# Nanobody design against the FAM161 homolog famh-136

The starting design was a 113-residue nanobody set against a largely helical site on famh-136, a FAM161 homolog from Rhabditida. Every structure and binding effect described here was computed, not measured.

Target sequence: MSNSTMEATQMKVKLAVDEMIDDLDKTYLRDMQKSMFQCSARCCDNKKTTRDAVENCVESCNDGMKKAQGYLEKELGGLQDQLSRCAMTCYDKLVQQFGPDVNKYSESQKLSFNEKLDSCVSVCADDHIKLIPAIKKRFAKNT

Starting nanobody: EVQLVESGGGVVQPGGSLRLSCVASRIIVSRNIMAWYRQTPGNQRDWLATIYPSGSTEYADSVKGRFTVSRDNAKNTVYLQMNSLRPEDTALYYCRDKFGFYWGQGTLVTVSS

In silico complex, binder last:
Amino acid sequence: MSNSTMEATQMKVKLAVDEMIDDLDKTYLRDMQKSMFQCSARCCDNKKTTRDAVENCVESCNDGMKKAQGYLEKELGGLQDQLSRCAMTCYDKLVQQFGPDVNKYSESQKLSFNEKLDSCVSVCADDHIKLIPAIKKRFAKNT
Amino acid sequence: EVQLVESGGGVVQPGGSLRLSCVASRIIVSRNIMAWYRQTPGNQRDWLATIYPSGSTEYADSVKGRFTVSRDNAKNTVYLQMNSLRPEDTALYYCRDKFGFYWGQGTLVTVSS
Repeated sequence: MSNSTMEATQMKVKLAVDEMIDDLDKTYLRDMQKSMFQCSARCCDNKKTTRDAVENCVESCNDGMKKAQGYLEKELGGLQDQLSRCAMTCYDKLVQQFGPDVNKYSESQKLSFNEKLDSCVSVCADDHIKLIPAIKKRFAKNT
Repeated sequence: EVQLVESGGGVVQPGGSLRLSCVASRIIVSRNIMAWYRQTPGNQRDWLATIYPSGSTEYADSVKGRFTVSRDNAKNTVYLQMNSLRPEDTALYYCRDKFGFYWGQGTLVTVSS
């Protein structure tokens, strides 16, 4: 019961994040990937160089993409951490309101607790989805 | 980035036992609501067990009395002890903080004779 509403909230966040990632791919990462492959192909053109030189050349071609992917992973981890903290604050406040012994709540209390928790976490989700434009701007400036 | 790594799955006979592990790297398991889930092909993930920051636990009716969730705060690890395993327990098992929105790869448990 509470899991189905919470699952809908979690899906909303996931879909918004997936949309952001797709947009960053189309706007920035795909061109970087194309450039990376073109650079790597040029590393292979000169058959007078050693195998080690080619591998080093190819590795240097990858630096931009590695940095961009690492930055995106950092931003996504931070978003998840912040959302989890917001949701746990919702939970902690409700435990203070209803009492610390969650296992002893009446059925009426369980229903009320879960409804309030789901509502509070939905607000957390909406607030964190609003951070996506800022994440996209920081990605553009740092990659 | 991988935040939770499930392990300990394998093949076991009916009536057997397994202990699954979930090592967290980005969150502190003692400060979060941690949960175990499982999924069979073509079905939604089913909630199995929850451990709260207080140490209190909850279980789905289908596993109550057979499965025990616990944690080791020093190792930042959550465990699922599975006893009296049945063929219907065959599934991919996942660990996640309750409020998370991404799933890991999970660990496969197969119960067959």

Numbering runs sequentially along each chain and follows no antibody scheme. Residues belong to the nanobody unless marked as the target's.

CDR3 supplied most of the initial contacts. F99 and F101 lay against a mostly nonpolar patch that included target M6, L83, A87 and V121, while neighboring residues hydrogen-bonded to target N3, Q10 and S84. I33 in CDR1 and Y52 in CDR2 met target Y91, and R26 in CDR1 formed a salt bridge with target D81.

## R31P, N32I and Y102V

R31 and N32 in CDR1 grazed target M88, and Y102 in CDR3 brushed target K14, V17, D18 and I21. With all three replaced, the variant was predicted to bind far worse. It had no reliable pose. Such faint contacts explain little, though proline may have distorted CDR1.

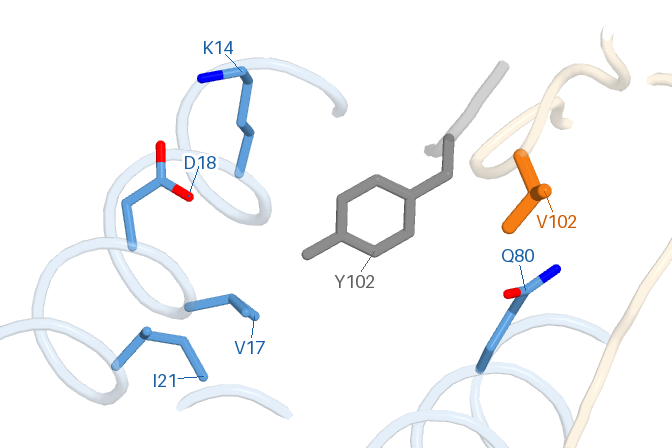
Y102V near target K14, V17, D18 and I21, with the old side chain gray, the new one orange and target residues blue. These views use one predicted model apiece and draw its polar contacts as dashes; the text goes by what most predictions agree on, which may be fewer bonds.

## R26S, G100T and F101M

R26 paired with target D81, G100's backbone bonded to target Q10, and F101 rested on target V13, Q80 and L83. Predicted binding was essentially unchanged, and the starting design remained the working design. The pose shifted and the salt bridge disappeared, but methionine kept much of the ring's packing, perhaps because it is also long and nonpolar.

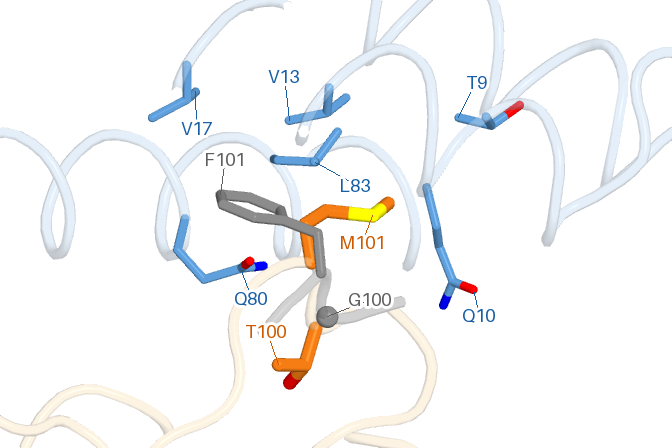
F101M and G100T beside target Q10, V13, Q80 and L83.

## I33Y, K98H and F99L

I33 lay against target M88 and Y91, K98 bonded to target N3 and Q10, and F99 covered target M6, A87, M88 and V121. The modelled interaction became much weaker. No dependable pose emerged, possibly because tyrosine crowded one nonpolar contact while leucine underfilled another.

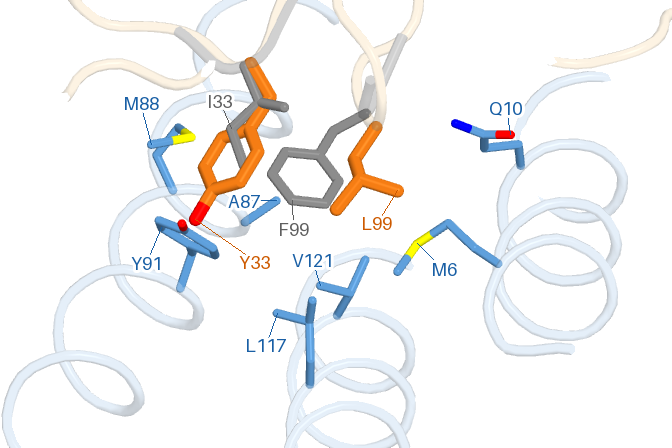
F99L and I33Y laid onto the earlier pose, with target M6, A87, M88, Y91 and V121.

## R96S

R96, at the base of CDR3, hydrogen-bonded to target Q10. Serine was predicted to bind far more tightly, and this variant became the working design.

S96 itself made no steady contact. The nanobody shifted and lost the R26 salt bridge, while CDR2 gained ground: Y52 reached target V102, S54 bonded to the backbone of target P100, and S56 bonded to target D101. The bulky arginine had probably obstructed this seating.

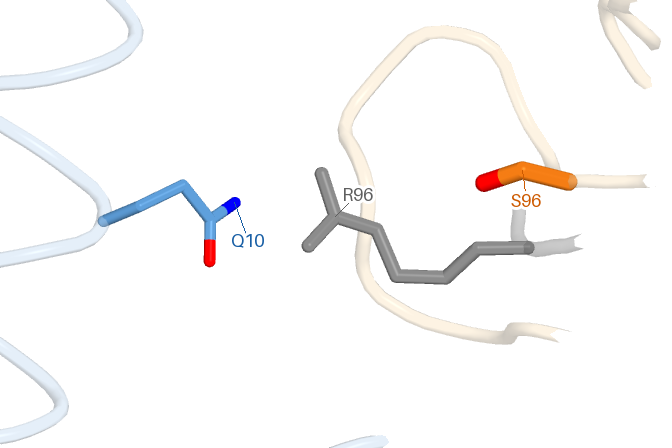
R96S beside target Q10.

## Y52L

In the working design, Y52 sat against target Y91 and V102. Leucine was expected to hurt binding severely. The model found no convincing pose, suggesting that a shorter, branched side chain could not replace the broad phenolic ring.

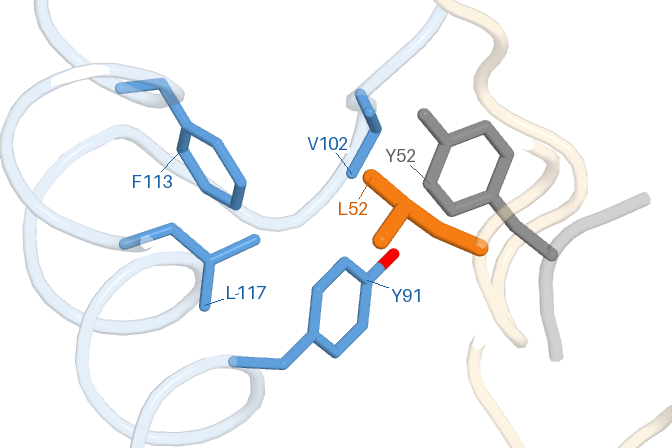
Y52L among target Y91, V102, F113 and L117.

## V29L, S54H and K98R

V29 in CDR1 had no steady contact, S54 bonded to the backbone of target P100, and K98 skimmed target L117. Together the replacements were predicted to diminish binding. In a different pose, H54 leaned on target Y91 and R98 formed a salt bridge with target D118. Losing the serine's bond may have outweighed these gains.

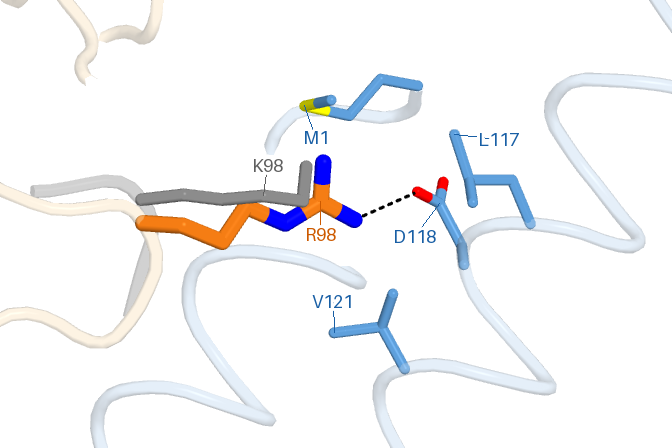
K98R near target L117, D118 and V121, with the old binder laid onto the new pose.

## I33V, Y52R and G100M

I33 and Y52 both contacted target Y91, while G100 only brushed target Q10. This variant was predicted to bind far more weakly. Its placement was uncertain. Trimming I33 and putting a charge at 52 plausibly undermined the packing around target Y91, although methionine could also have crowded CDR3.

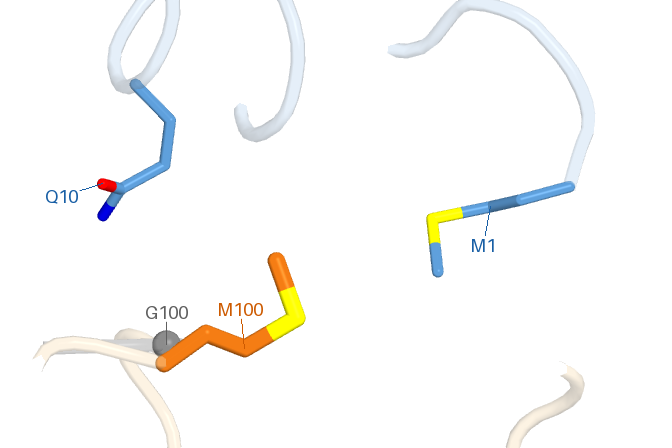
G100M laid onto the earlier pose, near target M1 and Q10.

## S54H

Here only S54, the partner of target P100's backbone, was replaced. The modelled interaction weakened. Histidine bonded to target Y91 instead, and F101 lost contact with target A87. The small hydroxyl apparently fitted this spot better than a ring, which could also account for the earlier variant containing S54H.

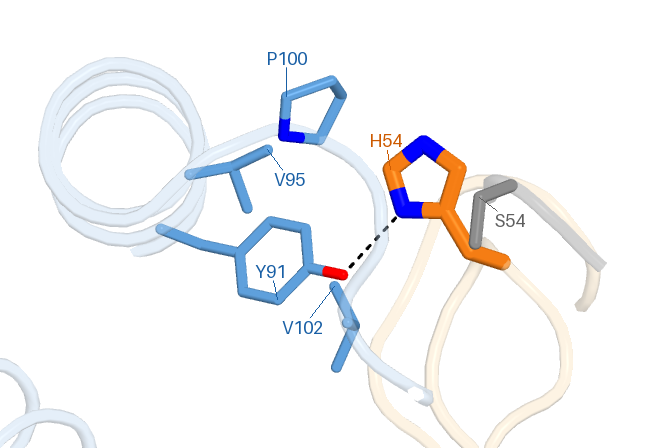
S54H among target Y91, V95, P100 and V102.

## I28D, V29I and S96R

None of these residues, two in CDR1 and one in CDR3, touched the target steadily. Replacing them was expected to hurt binding greatly. R96 regained its bond to target Q10, but the pose shifted and CDR2 lost contacts with target P100 and V102. This mirrored R96S and pointed to the arginine, though the CDR1 replacements may have contributed.

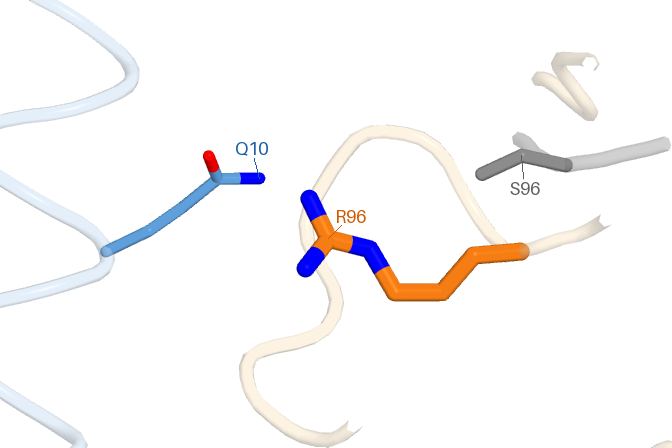
S96R beside target Q10.

## F101L

F101 covered target L83, S84 and A87, and its backbone bonded to target Q80. Predicted binding fell sharply with leucine. No trustworthy pose remained. Since methionine had been tolerated in an earlier combination, reach and shape may have mattered more than aromaticity.

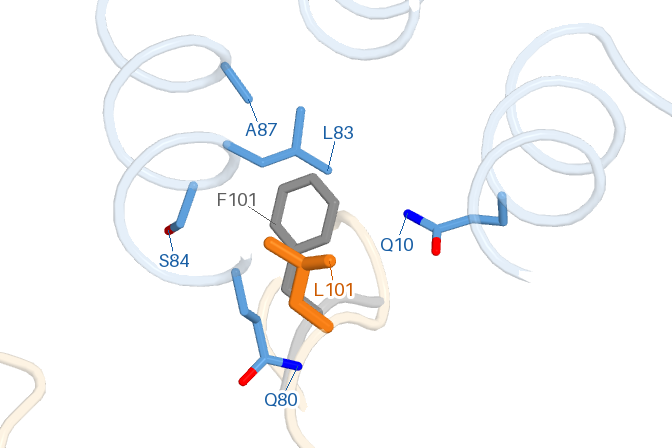
F101L laid onto the earlier pose, with target Q80, L83, S84 and A87.

## T57Y

T57 in CDR2 bonded through its backbone to target N103. Tyrosine made no appreciable difference to predicted binding and was not carried forward. The bond survived, as might be expected of a contact that did not involve the side chain.

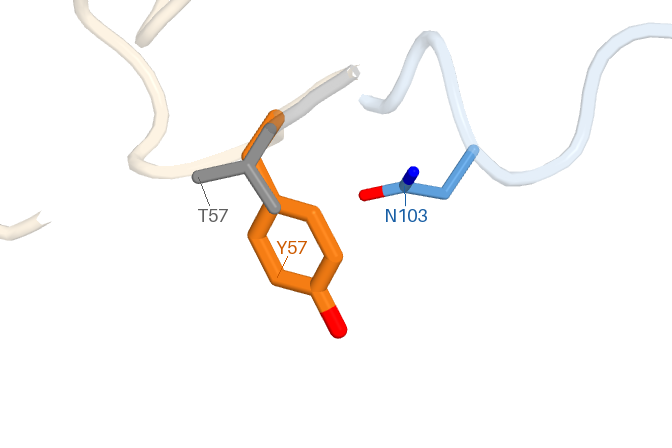
T57Y beside target N103.

## N32E, K98R and F99Y

N32 lightly touched target S84 and M88, K98 grazed target L117, and F99 lay against target M6, A87, L117 and V121. The combination was predicted to boost binding and became the working design.

E32 bonded to target S84. R98 formed a salt bridge with target D118, and Y99 hydrogen-bonded to the same aspartate while keeping most of the ring's packing. As the pose shifted, framework Y37 and W47 engaged target Q10 and M6, Y52 bonded to target N114, and S54 lost its backbone partner. Two donors converging on one carboxylate offered a likely explanation, but no replacement could be credited alone.

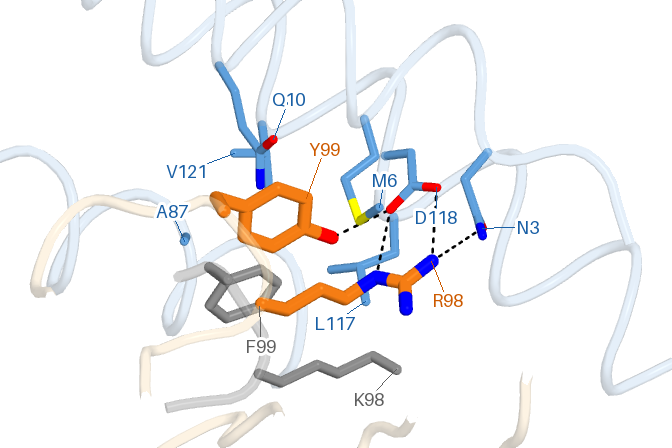
F99Y and K98R with target M6, Q10, A87, D118 and V121.

## S54G, R98K and Y99F

S54 now rested on target V102, while R98 and Y99 held target D118. With these replaced, the nanobody was predicted to bind worse. Both links to the aspartate vanished, the pose shifted, and E32, Y37 and W47 lost contacts. That supported a role for the arginine and tyrosine pair, although G54 also gave up its contact.

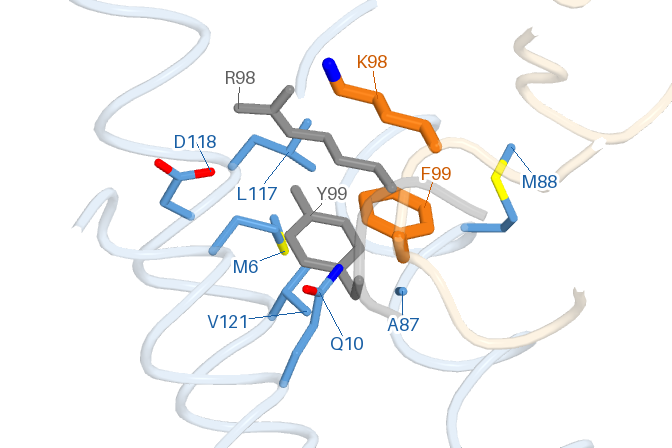
Y99F and R98K with target M6, Q10, L117, D118 and V121.

## Y52F, G100R and Y102M

Y52 bonded to target N114, G100 skimmed target Q10, and Y102 lay along target Q80 and S84 while bonding to target D81. The modelled interaction grew far weaker. F52 still met target Y91, and both R100 and M102 engaged target Q80. Those contacts perhaps could not compensate for losing two tyrosine hydrogen bonds.

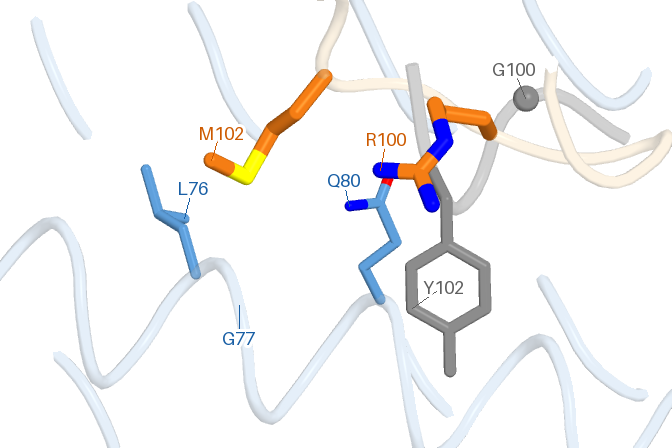
Y102M and G100R near target L76, G77 and Q80, with the old binder laid onto the new pose.

## I33Y, E58F and F101V

I33 contacted target M88 and Y91, E58 bonded to target N114, and F101 covered target L83, S84 and V121. A large loss of binding was predicted. The variant could not be placed reliably. Valine's short reach was a likely cause, given F101L, but added bulk at 33 or the missing carboxylate at 58 could also have mattered.

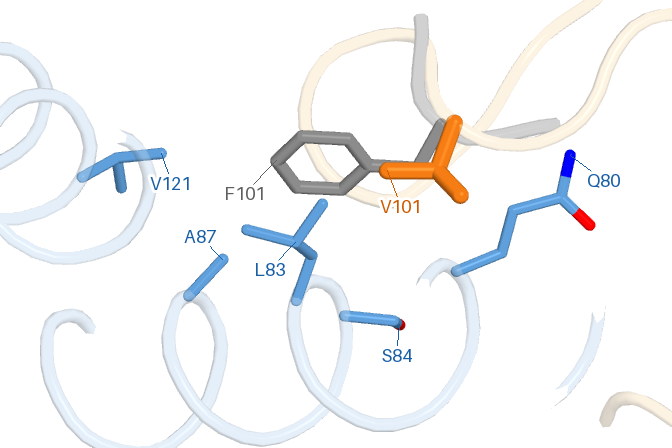
F101V laid onto the earlier pose, with target L83, S84, A87 and V121.

## Y52L

Y52 now combined packing against target Y91 with a bond to target N114. Leucine was again predicted to bind much worse. No credible pose was found, presumably because leucine offered neither the ring nor the hydroxyl.

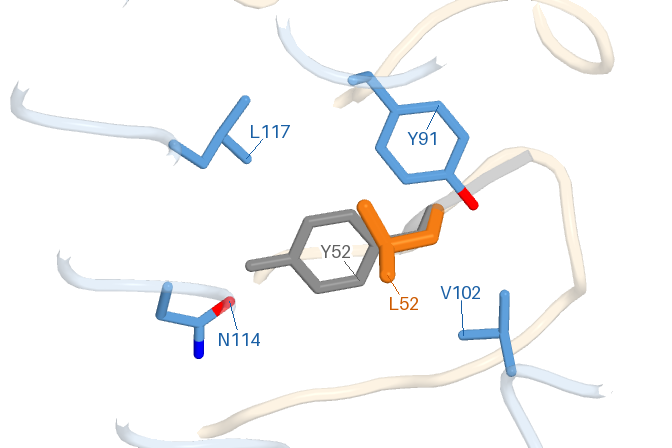
Y52L laid onto the earlier pose, with target Y91, V102, N114 and L117.

## The resulting design and the target's preferences

The best design carried N32E, R96S, K98R and F99Y. Its interface was modelled with confidence, and it was predicted to bind far better than the start.

Final nanobody: EVQLVESGGGVVQPGGSLRLSCVASRIIVSREIMAWYRQTPGNQRDWLATIYPSGSTEYADSVKGRFTVSRDNAKNTVYLQMNSLRPEDTALYYCSDRYGFYWGQGTLVTVSS

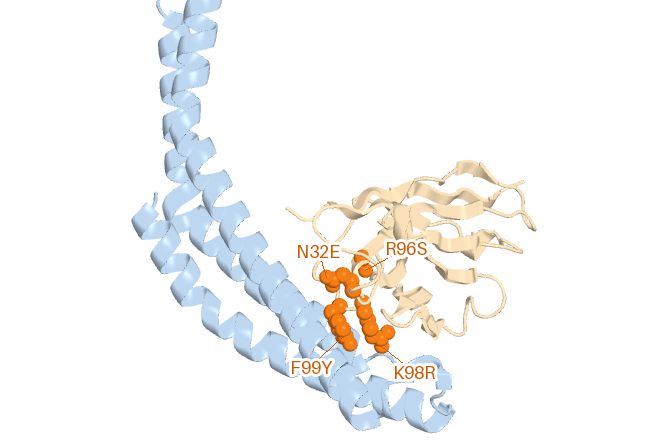
The final complex, with the target pale blue, the binder pale orange and side chains differing from the start as orange spheres.

The predictions favored broad nonpolar coverage edged with hydrogen bonds. Position 101 called for a long hydrophobic side chain, such as phenylalanine, over target L83 and V121. Position 52 favored tyrosine, which met target Y91 and N114. Small serines suited 96, where the room seemed to improve seating, and 54, beside target V102.

Support for the other positions came only from combined replacements. It favored R98 and Y99 around target D118, E32 at target S84, I33 against target M88 and Y91, E58 at target N114, and Y102 at target D81.

The predictions argued against arginine at 96, histidine at 54, and leucine at 52 or 101. They also cautioned against judging a residue by its own bonds, since the largest modelled gain came from removing a side chain that hydrogen-bonded to the target.